We started with a nanobody of 120 residues, modelled against the Fels-1 prophage protein-like target from Betaproteobacteria. All three of its binding loops, the CDRs, met the target, as did part of its framework.

The target sequence was: MSKTLLITMLLTSTSLFASGLDYKPGAICDKKAGFCADMQGVSVALTKEYLGAKAEQKLMDRINKVGAADFDPTWFTMSGGLTCKTKEKTCWSSRYGDKVDAKATKTLFGS

The starting nanobody was: QVQLQESGGGLVQPGGSLRLSCAASGSISGIHGMGWYRQAPGKQREQVATIAQLGTTDYADSVKGRFTISRDNAKNTVYLQMNSLKPEDTAVYYCNALSKGDGDSPEESWGQGTQVTVSS

Nothing here was measured in an experiment; the structures and binding effects were all computational predictions. Residues were numbered sequentially along each chain, without an antibody numbering scheme.

CDR1 lay against the target's Trp75 and Phe76. From CDR2, Leu54 nestled among the target's Phe35, Val42, Leu59 and Phe71. CDR3 formed salt bridges to the target's Asp72 and Lys87, and joined the framework around its Arg95 and Tyr96. This design was the current lead as we began comparing candidates.

Should we change glycine 35 to alanine, the prediction said, the target would be held about equally tightly. At this CDR1 position, both residues only grazed the target's Arg95. The added methyl group apparently fitted without finding anything useful to do, and we kept glycine.

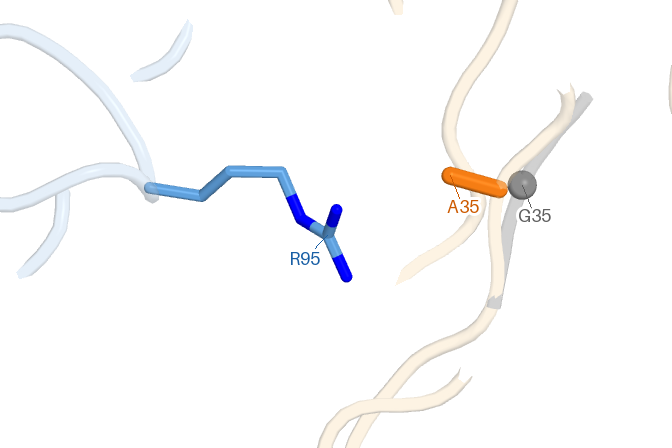
Glycine 35 to alanine near Arg95, with the old side chain in gray, the new one in orange and target residues in blue. The close-ups each come from a single predicted structure, whose polar contacts are dashed; the description keeps to bonds found in a majority of the models.

Versus the current lead, serine 29 to asparagine was predicted to bind about as well. In CDR1, serine had skimmed the target's Asp70, and the longer asparagine rested against it. That fuller contact brought no evident benefit, so serine stayed.

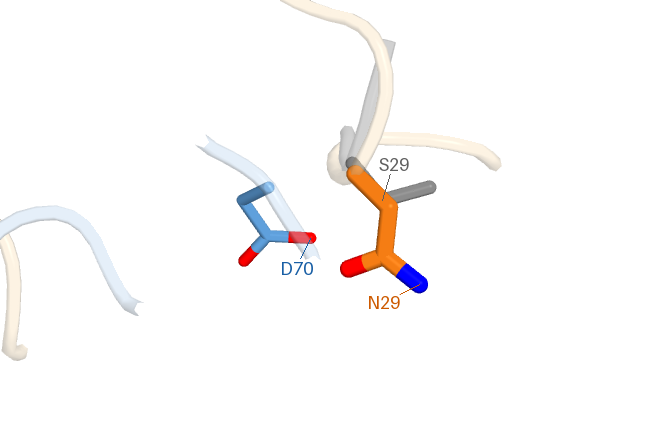
Serine 29 to asparagine, beside the target's Asp70.

For glutamate 108 to tryptophan, the computed affinity declined. The CDR3 glutamate had lain against the target's Tyr96. With tryptophan, the complex could not be modelled with confidence, so we had no reliable new contacts to explain the result. We retained glutamate.

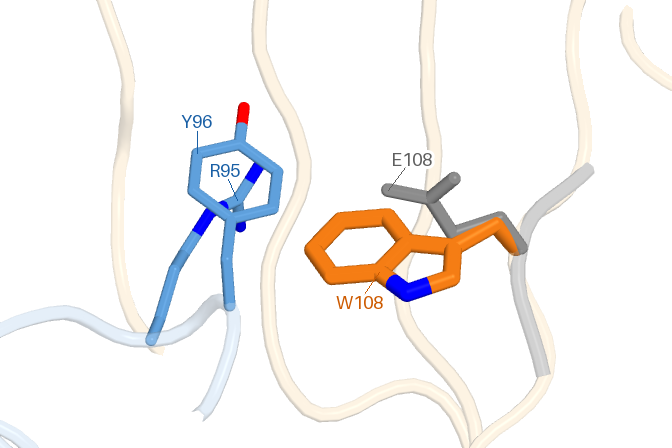
Glutamate 108 to tryptophan, with the target's Arg95 and Tyr96.

What serine 99 to glycine did, basically, was leave predicted binding as it was. Either residue made only glancing contact from CDR3 with the target's Trp75, suggesting that the serine hydroxyl contributed little. The current lead stood.

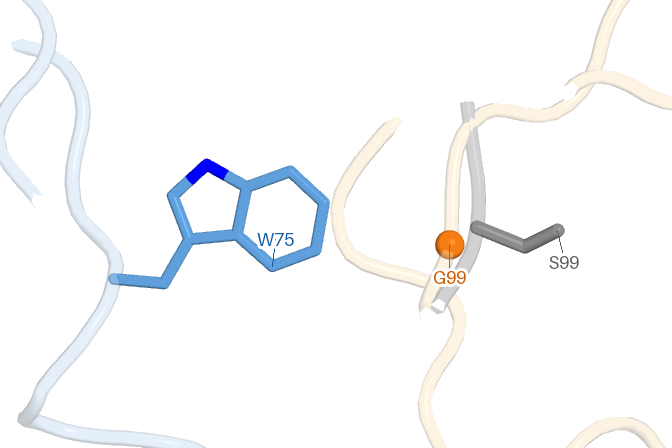
Serine 99 to glycine, near the target's Trp75.

If we changed proline 106 to glycine, the target was expected to be held about as tightly as before. This CDR3 proline just brushed the target's Lys85, and glycine brushed both Lys85 and Trp75. The rigid proline ring seemed dispensable, but flexibility alone earned nothing, and we passed over the replacement.

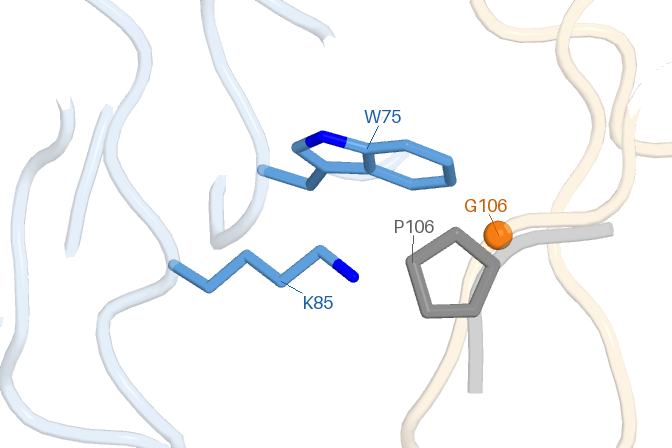
Proline 106 to glycine, with the target's Trp75 and Lys85.

Against the current lead, leucine 98 to aspartate bound about equally well in the model. Leucine, in CDR3, had leaned on the target's Arg95. Aspartate formed a salt bridge with it and touched Trp75, while the binder's Ala52 met the target's Thr77. Perhaps the cost of drawing charged groups out of water offset the new attraction. Leucine remained.

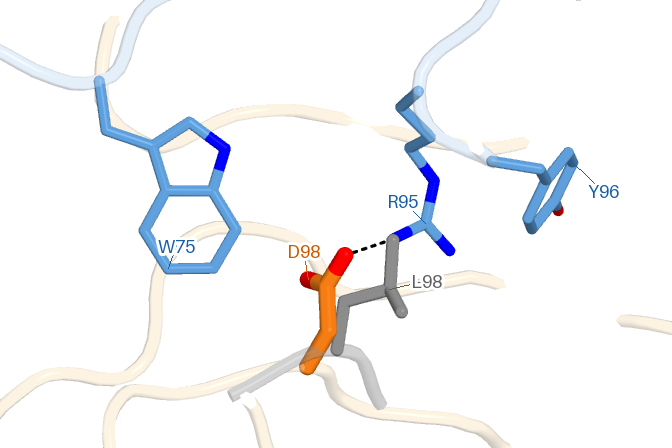
Leucine 98 to aspartate, with the target's Trp75, Arg95 and Tyr96.

With proline 106 to threonine, the predicted affinity improved. Where proline had hardly reached the target's Lys85, threonine hydrogen-bonded to it and also sat against Trp75. The binder's Tyr37 gained a hydrogen bond to the target's Arg95, although its Lys100 left Trp75. Carrying both a hydroxyl and a methyl group, threonine plausibly suited a spot between a polar and an aromatic neighbour. This candidate became the current lead.

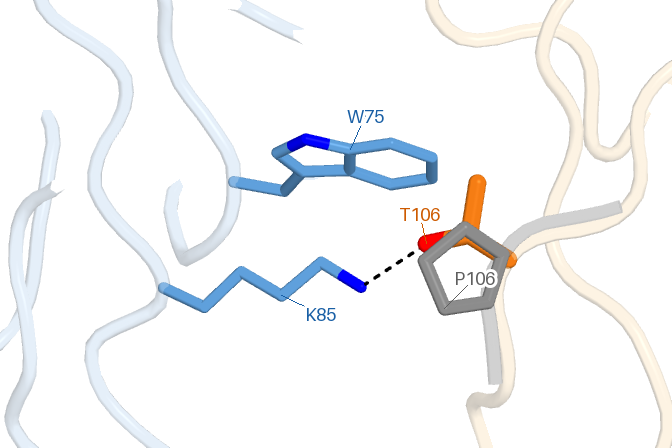
Proline 106 to threonine, with the target's Trp75 and Lys85.

The effect of histidine 32 to glycine was to reduce predicted binding. In CDR1, histidine had lain against the target's Trp75 and Phe76, with hydrogen bonds to Trp75, including its backbone, and to Thr77. Glycine kept only a faint touch on Trp75. New contacts from the binder's Gly33, Ala52 and Leu98 apparently could not make up for the missing side chain, so we kept histidine.

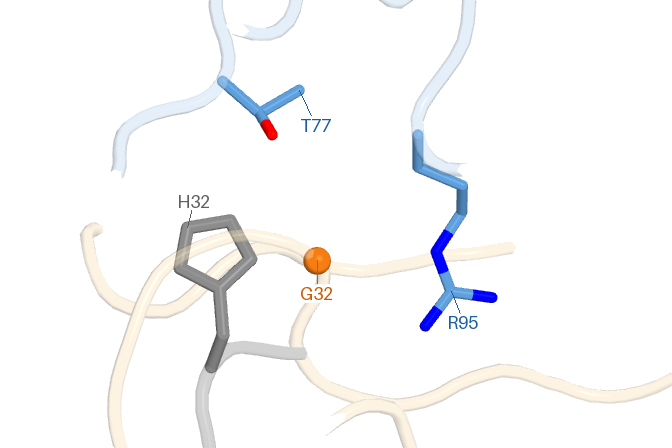
Histidine 32 to glycine near the target's Thr77 and Arg95, with the old binder laid onto the new pose.

Were we to adopt glutamine 53 to phenylalanine, the model said, the target would be held more weakly. This CDR2 glutamine had hydrogen-bonded to the backbone of the target's Asp70 and Asp72 while touching Phe71. Phenylalanine lay against Val66, Asp70 and Phe71, but its ring could not supply those bonds. That probably left backbone groups poorly satisfied, and glutamine stayed.

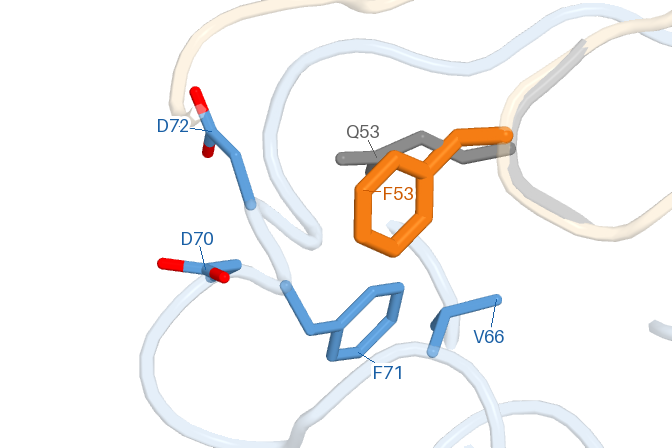
Glutamine 53 to phenylalanine, with the target's Val66, Asp70, Phe71 and Asp72.

Compared with the current lead, aspartate 104 to proline was predicted to bind worse. Aspartate had made a salt bridge from CDR3 to the target's Lys87. Proline offered a backbone hydrogen bond to Lys85 and contact with Glu88, and the binder's Lys100 returned to the target's Trp75. The lost charge pair was a likely cause, though proline may also have strained the loop. We kept aspartate.

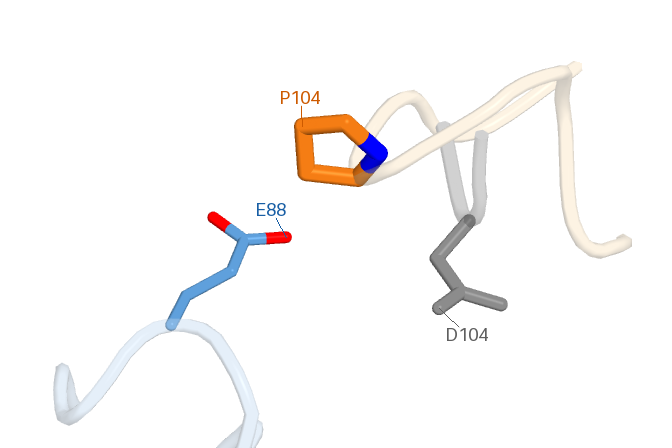
Aspartate 104 to proline near the target's Glu88, with the old binder laid onto the new pose.

For threonine 56 to valine, the computed affinity rose. Threonine, in CDR2, had touched the target's Thr77 and Met78 and hydrogen-bonded to the Thr77 backbone. Valine kept only the Met78 contact, while the binder's Leu98 gained contact with the target's Trp75. A nonpolar neighbour may have suited the methionine, but the contacts did not clearly explain the gain. Valine joined Thr106 in the current lead.

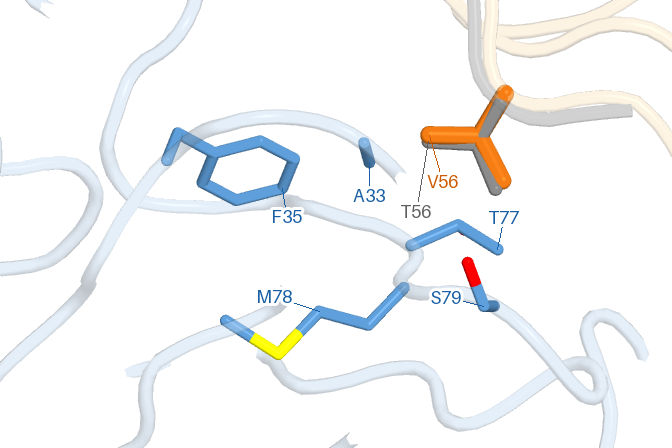
Threonine 56 to valine, with the target's Phe35, Thr77, Met78 and Ser79.

What histidine 32 to phenylalanine did was weaken binding in the model. The new CDR1 ring lay against the target's Asp72 and Trp75, giving up histidine's contact with Phe76 and its hydrogen bond to the Trp75 backbone. A rigid, wholly nonpolar ring may have fitted poorly beside these polar groups. Histidine stayed in place.

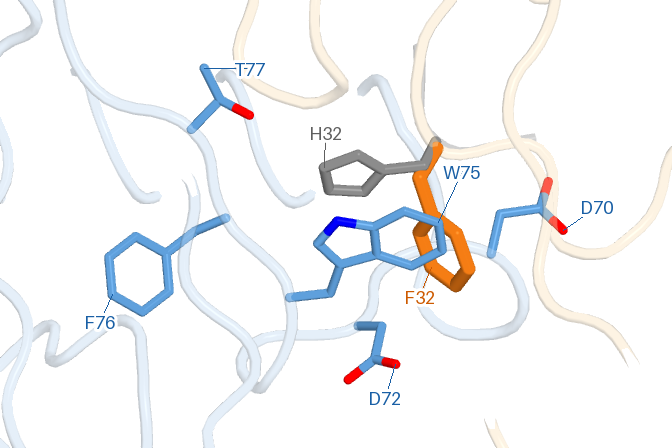
Histidine 32 to phenylalanine, with the target's Asp72, Trp75, Phe76 and Thr77.

Should we change threonine 106 to asparagine, a looser hold on the target was expected. Asparagine preserved the hydrogen bond from CDR3 to the target's Lys85 but lost the contact with Trp75. The binder's Tyr37 also lost its bond to the target's Arg95, while Asn96, Lys100 and Glu108 of the binder picked up contacts. This suggested that threonine's nonpolar side mattered too, and we kept it.

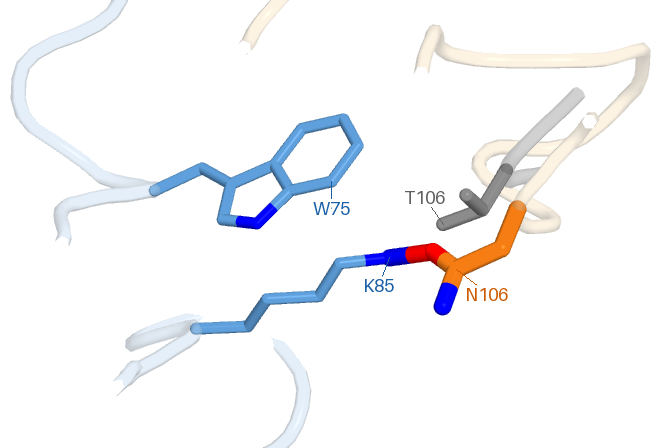
Threonine 106 to asparagine, with the target's Trp75 and Lys85.

Versus the current lead, glycine 33 to tyrosine together with leucine 54 to valine was predicted to bind far worse. In CDR1, glycine's backbone bond to the target's Arg95 gave way to a ring touching Trp75, Thr77 and Arg95 and hydrogen-bonding to Thr77 and Thr83. In CDR2, the shorter valine kept Phe71 and the backbone bond to Arg62, but no longer reached Phe35, Val42 or Leu59.

The binder's Leu98 also left the target's Trp75, and its Asp104 lost the salt bridge to Lys87. An underfilled hydrophobic pocket and crowding by tyrosine were both plausible causes, which this candidate could not separate. We took neither replacement forward.

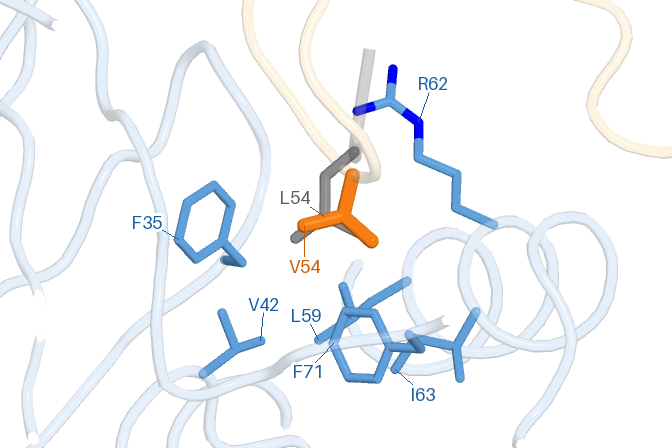
Leucine 54 to valine, with the target's Phe35, Val42, Leu59, Arg62 and Phe71.

With threonine 50 to arginine, the predicted affinity fell. Threonine had rested against the target's Arg95 from CDR2. Arginine touched both Arg95 and Tyr96, but brought positive charges close together. The binder's Tyr37 and Asn96 lost their hydrogen bonds to Arg95, and its Asp104 lost the salt bridge to Lys87. Repulsion and bulk probably outweighed the new Tyr96 contacts, including those from the binder's Asn96 and Leu98. Threonine remained.

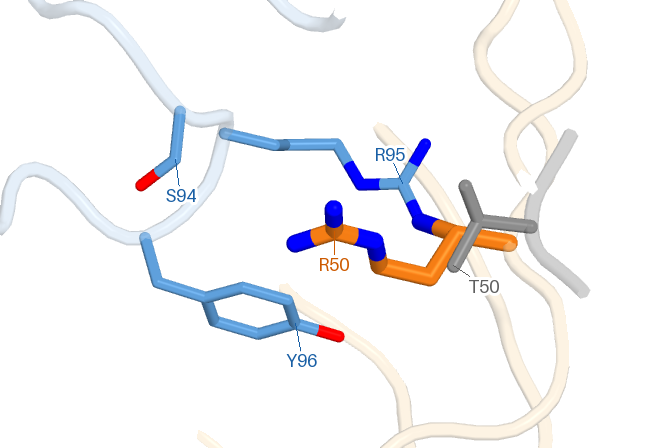
Threonine 50 to arginine, with the target's Ser94, Arg95 and Tyr96.

What histidine 32 to methionine and valine 56 to serine did together was boost predicted binding. Methionine kept CDR1 against the target's Trp75, without histidine's backbone bond or Phe76 contact. Serine stayed against Met78, as valine had, and restored the hydrogen bond to the Thr77 backbone. Nearby in CDR2, Ala52 met the target's Thr77, Thr57 made a backbone-to-backbone hydrogen bond with Gly80, and Asp58 settled against that glycine.

In exchange, the binder's Gln53 lost the target's Phe71 and the Asp72 backbone, and its Leu98 left Trp75. A closer fit of CDR2 along the target's Thr77 to Gly80 may have explained the gain, but neither replacement could be credited alone. Both entered the current lead.

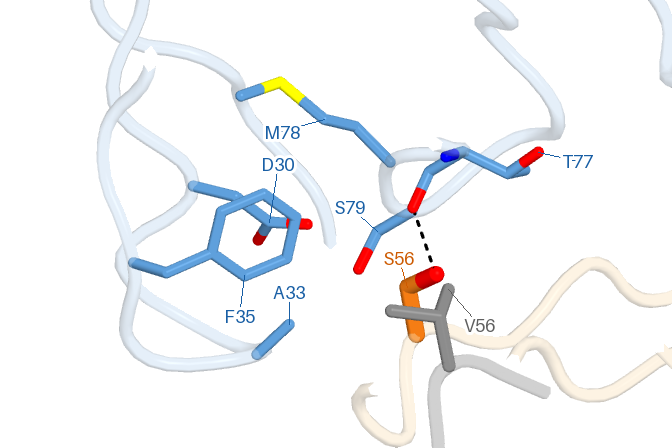
Valine 56 to serine, with the target's Phe35, Thr77, Met78 and Ser79.

If we adopted aspartate 104 to glutamate, the target was predicted to be held about equally tightly. Both CDR3 acids made a salt bridge to the target's Lys87 and a backbone hydrogen bond to Lys85, though glutamate also approached the like-charged Glu88. Charge seemed to matter more than exact length, and aspartate stayed.

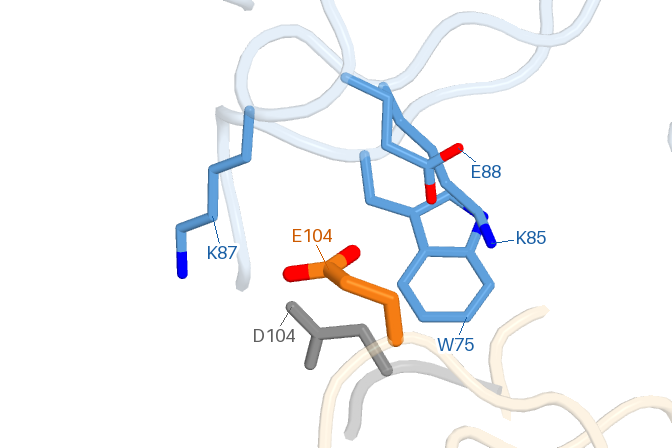
Aspartate 104 to glutamate, with the target's Lys85, Lys87 and Glu88.

Set against the current lead, serine 105 to tryptophan bound worse in the model. Serine had only skimmed the target's Trp75, whereas tryptophan spread across Trp75, Thr83 and Lys85. Its CDR3 neighbour Asp104, however, lost the salt bridge to the target's Lys87. The large ring may have shifted the loop, and we kept serine.

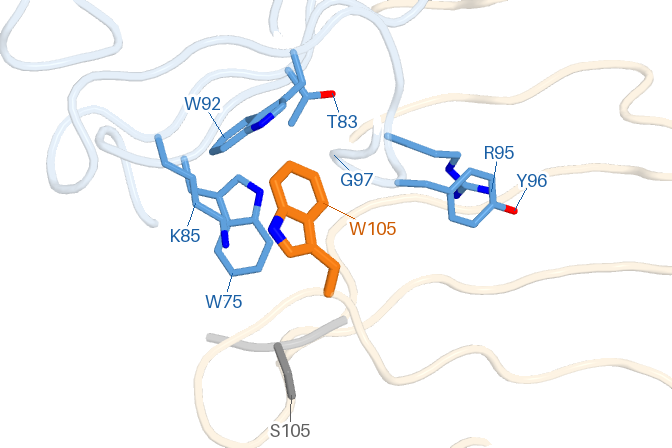
Serine 105 to tryptophan near the target's Trp75, Thr83 and Lys85, with the old binder laid onto the new pose.

The best design overall therefore carried histidine 32 to methionine, threonine 56 to serine by way of valine, and proline 106 to threonine. It was predicted to bind far better than the start, with a confidently modelled interface.

Its sequence was: QVQLQESGGGLVQPGGSLRLSCAASGSISGIMGMGWYRQAPGKQREQVATIAQLGSTDYADSVKGRFTISRDNAKNTVYLQMNSLKPEDTAVYYCNALSKGDGDSTEESWGQGTQVTVSS

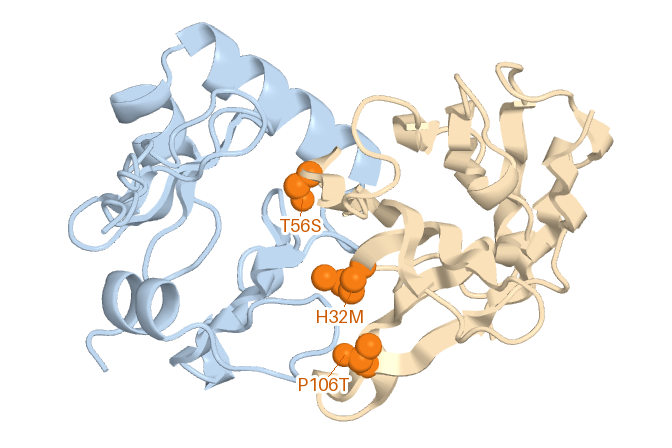
The whole final complex, with the target in pale blue, the binder in pale orange and side chains that differ from the start as orange spheres.

So what did this target want from a binder? In CDR2, the predictions favored a design with leucine at 54 filling the pocket of the target's Phe35, Val42, Leu59 and Phe71, and a hydrogen-bonding side chain at 53 facing the Asp70 backbone. Position 56 did well with a compact residue beside the target's Met78, either valine or, when paired with Met32, serine. Position 32 did better with histidine against the target's Trp75, or methionine in that pairing, than with glycine or phenylalanine.

In CDR3, the predictions favored an acid at 104 for the target's Lys87, and threonine at 106, although Thr106 was not among the main contacts in the final model. The binder's Lys100 paired with the target's Asp72, while its Tyr37, Thr50, Asn96, Leu98 and Glu108 surrounded the target's Arg95 and Tyr96.

They argued against a positive charge at 50, bulky aromatic rings at 53, 105 and, less certainly, 108, and the combination of tyrosine at 33 with valine at 54. Modest side chains that preserved the salt bridge to the target's Lys87 generally fared better than large ones that simply touched more surface.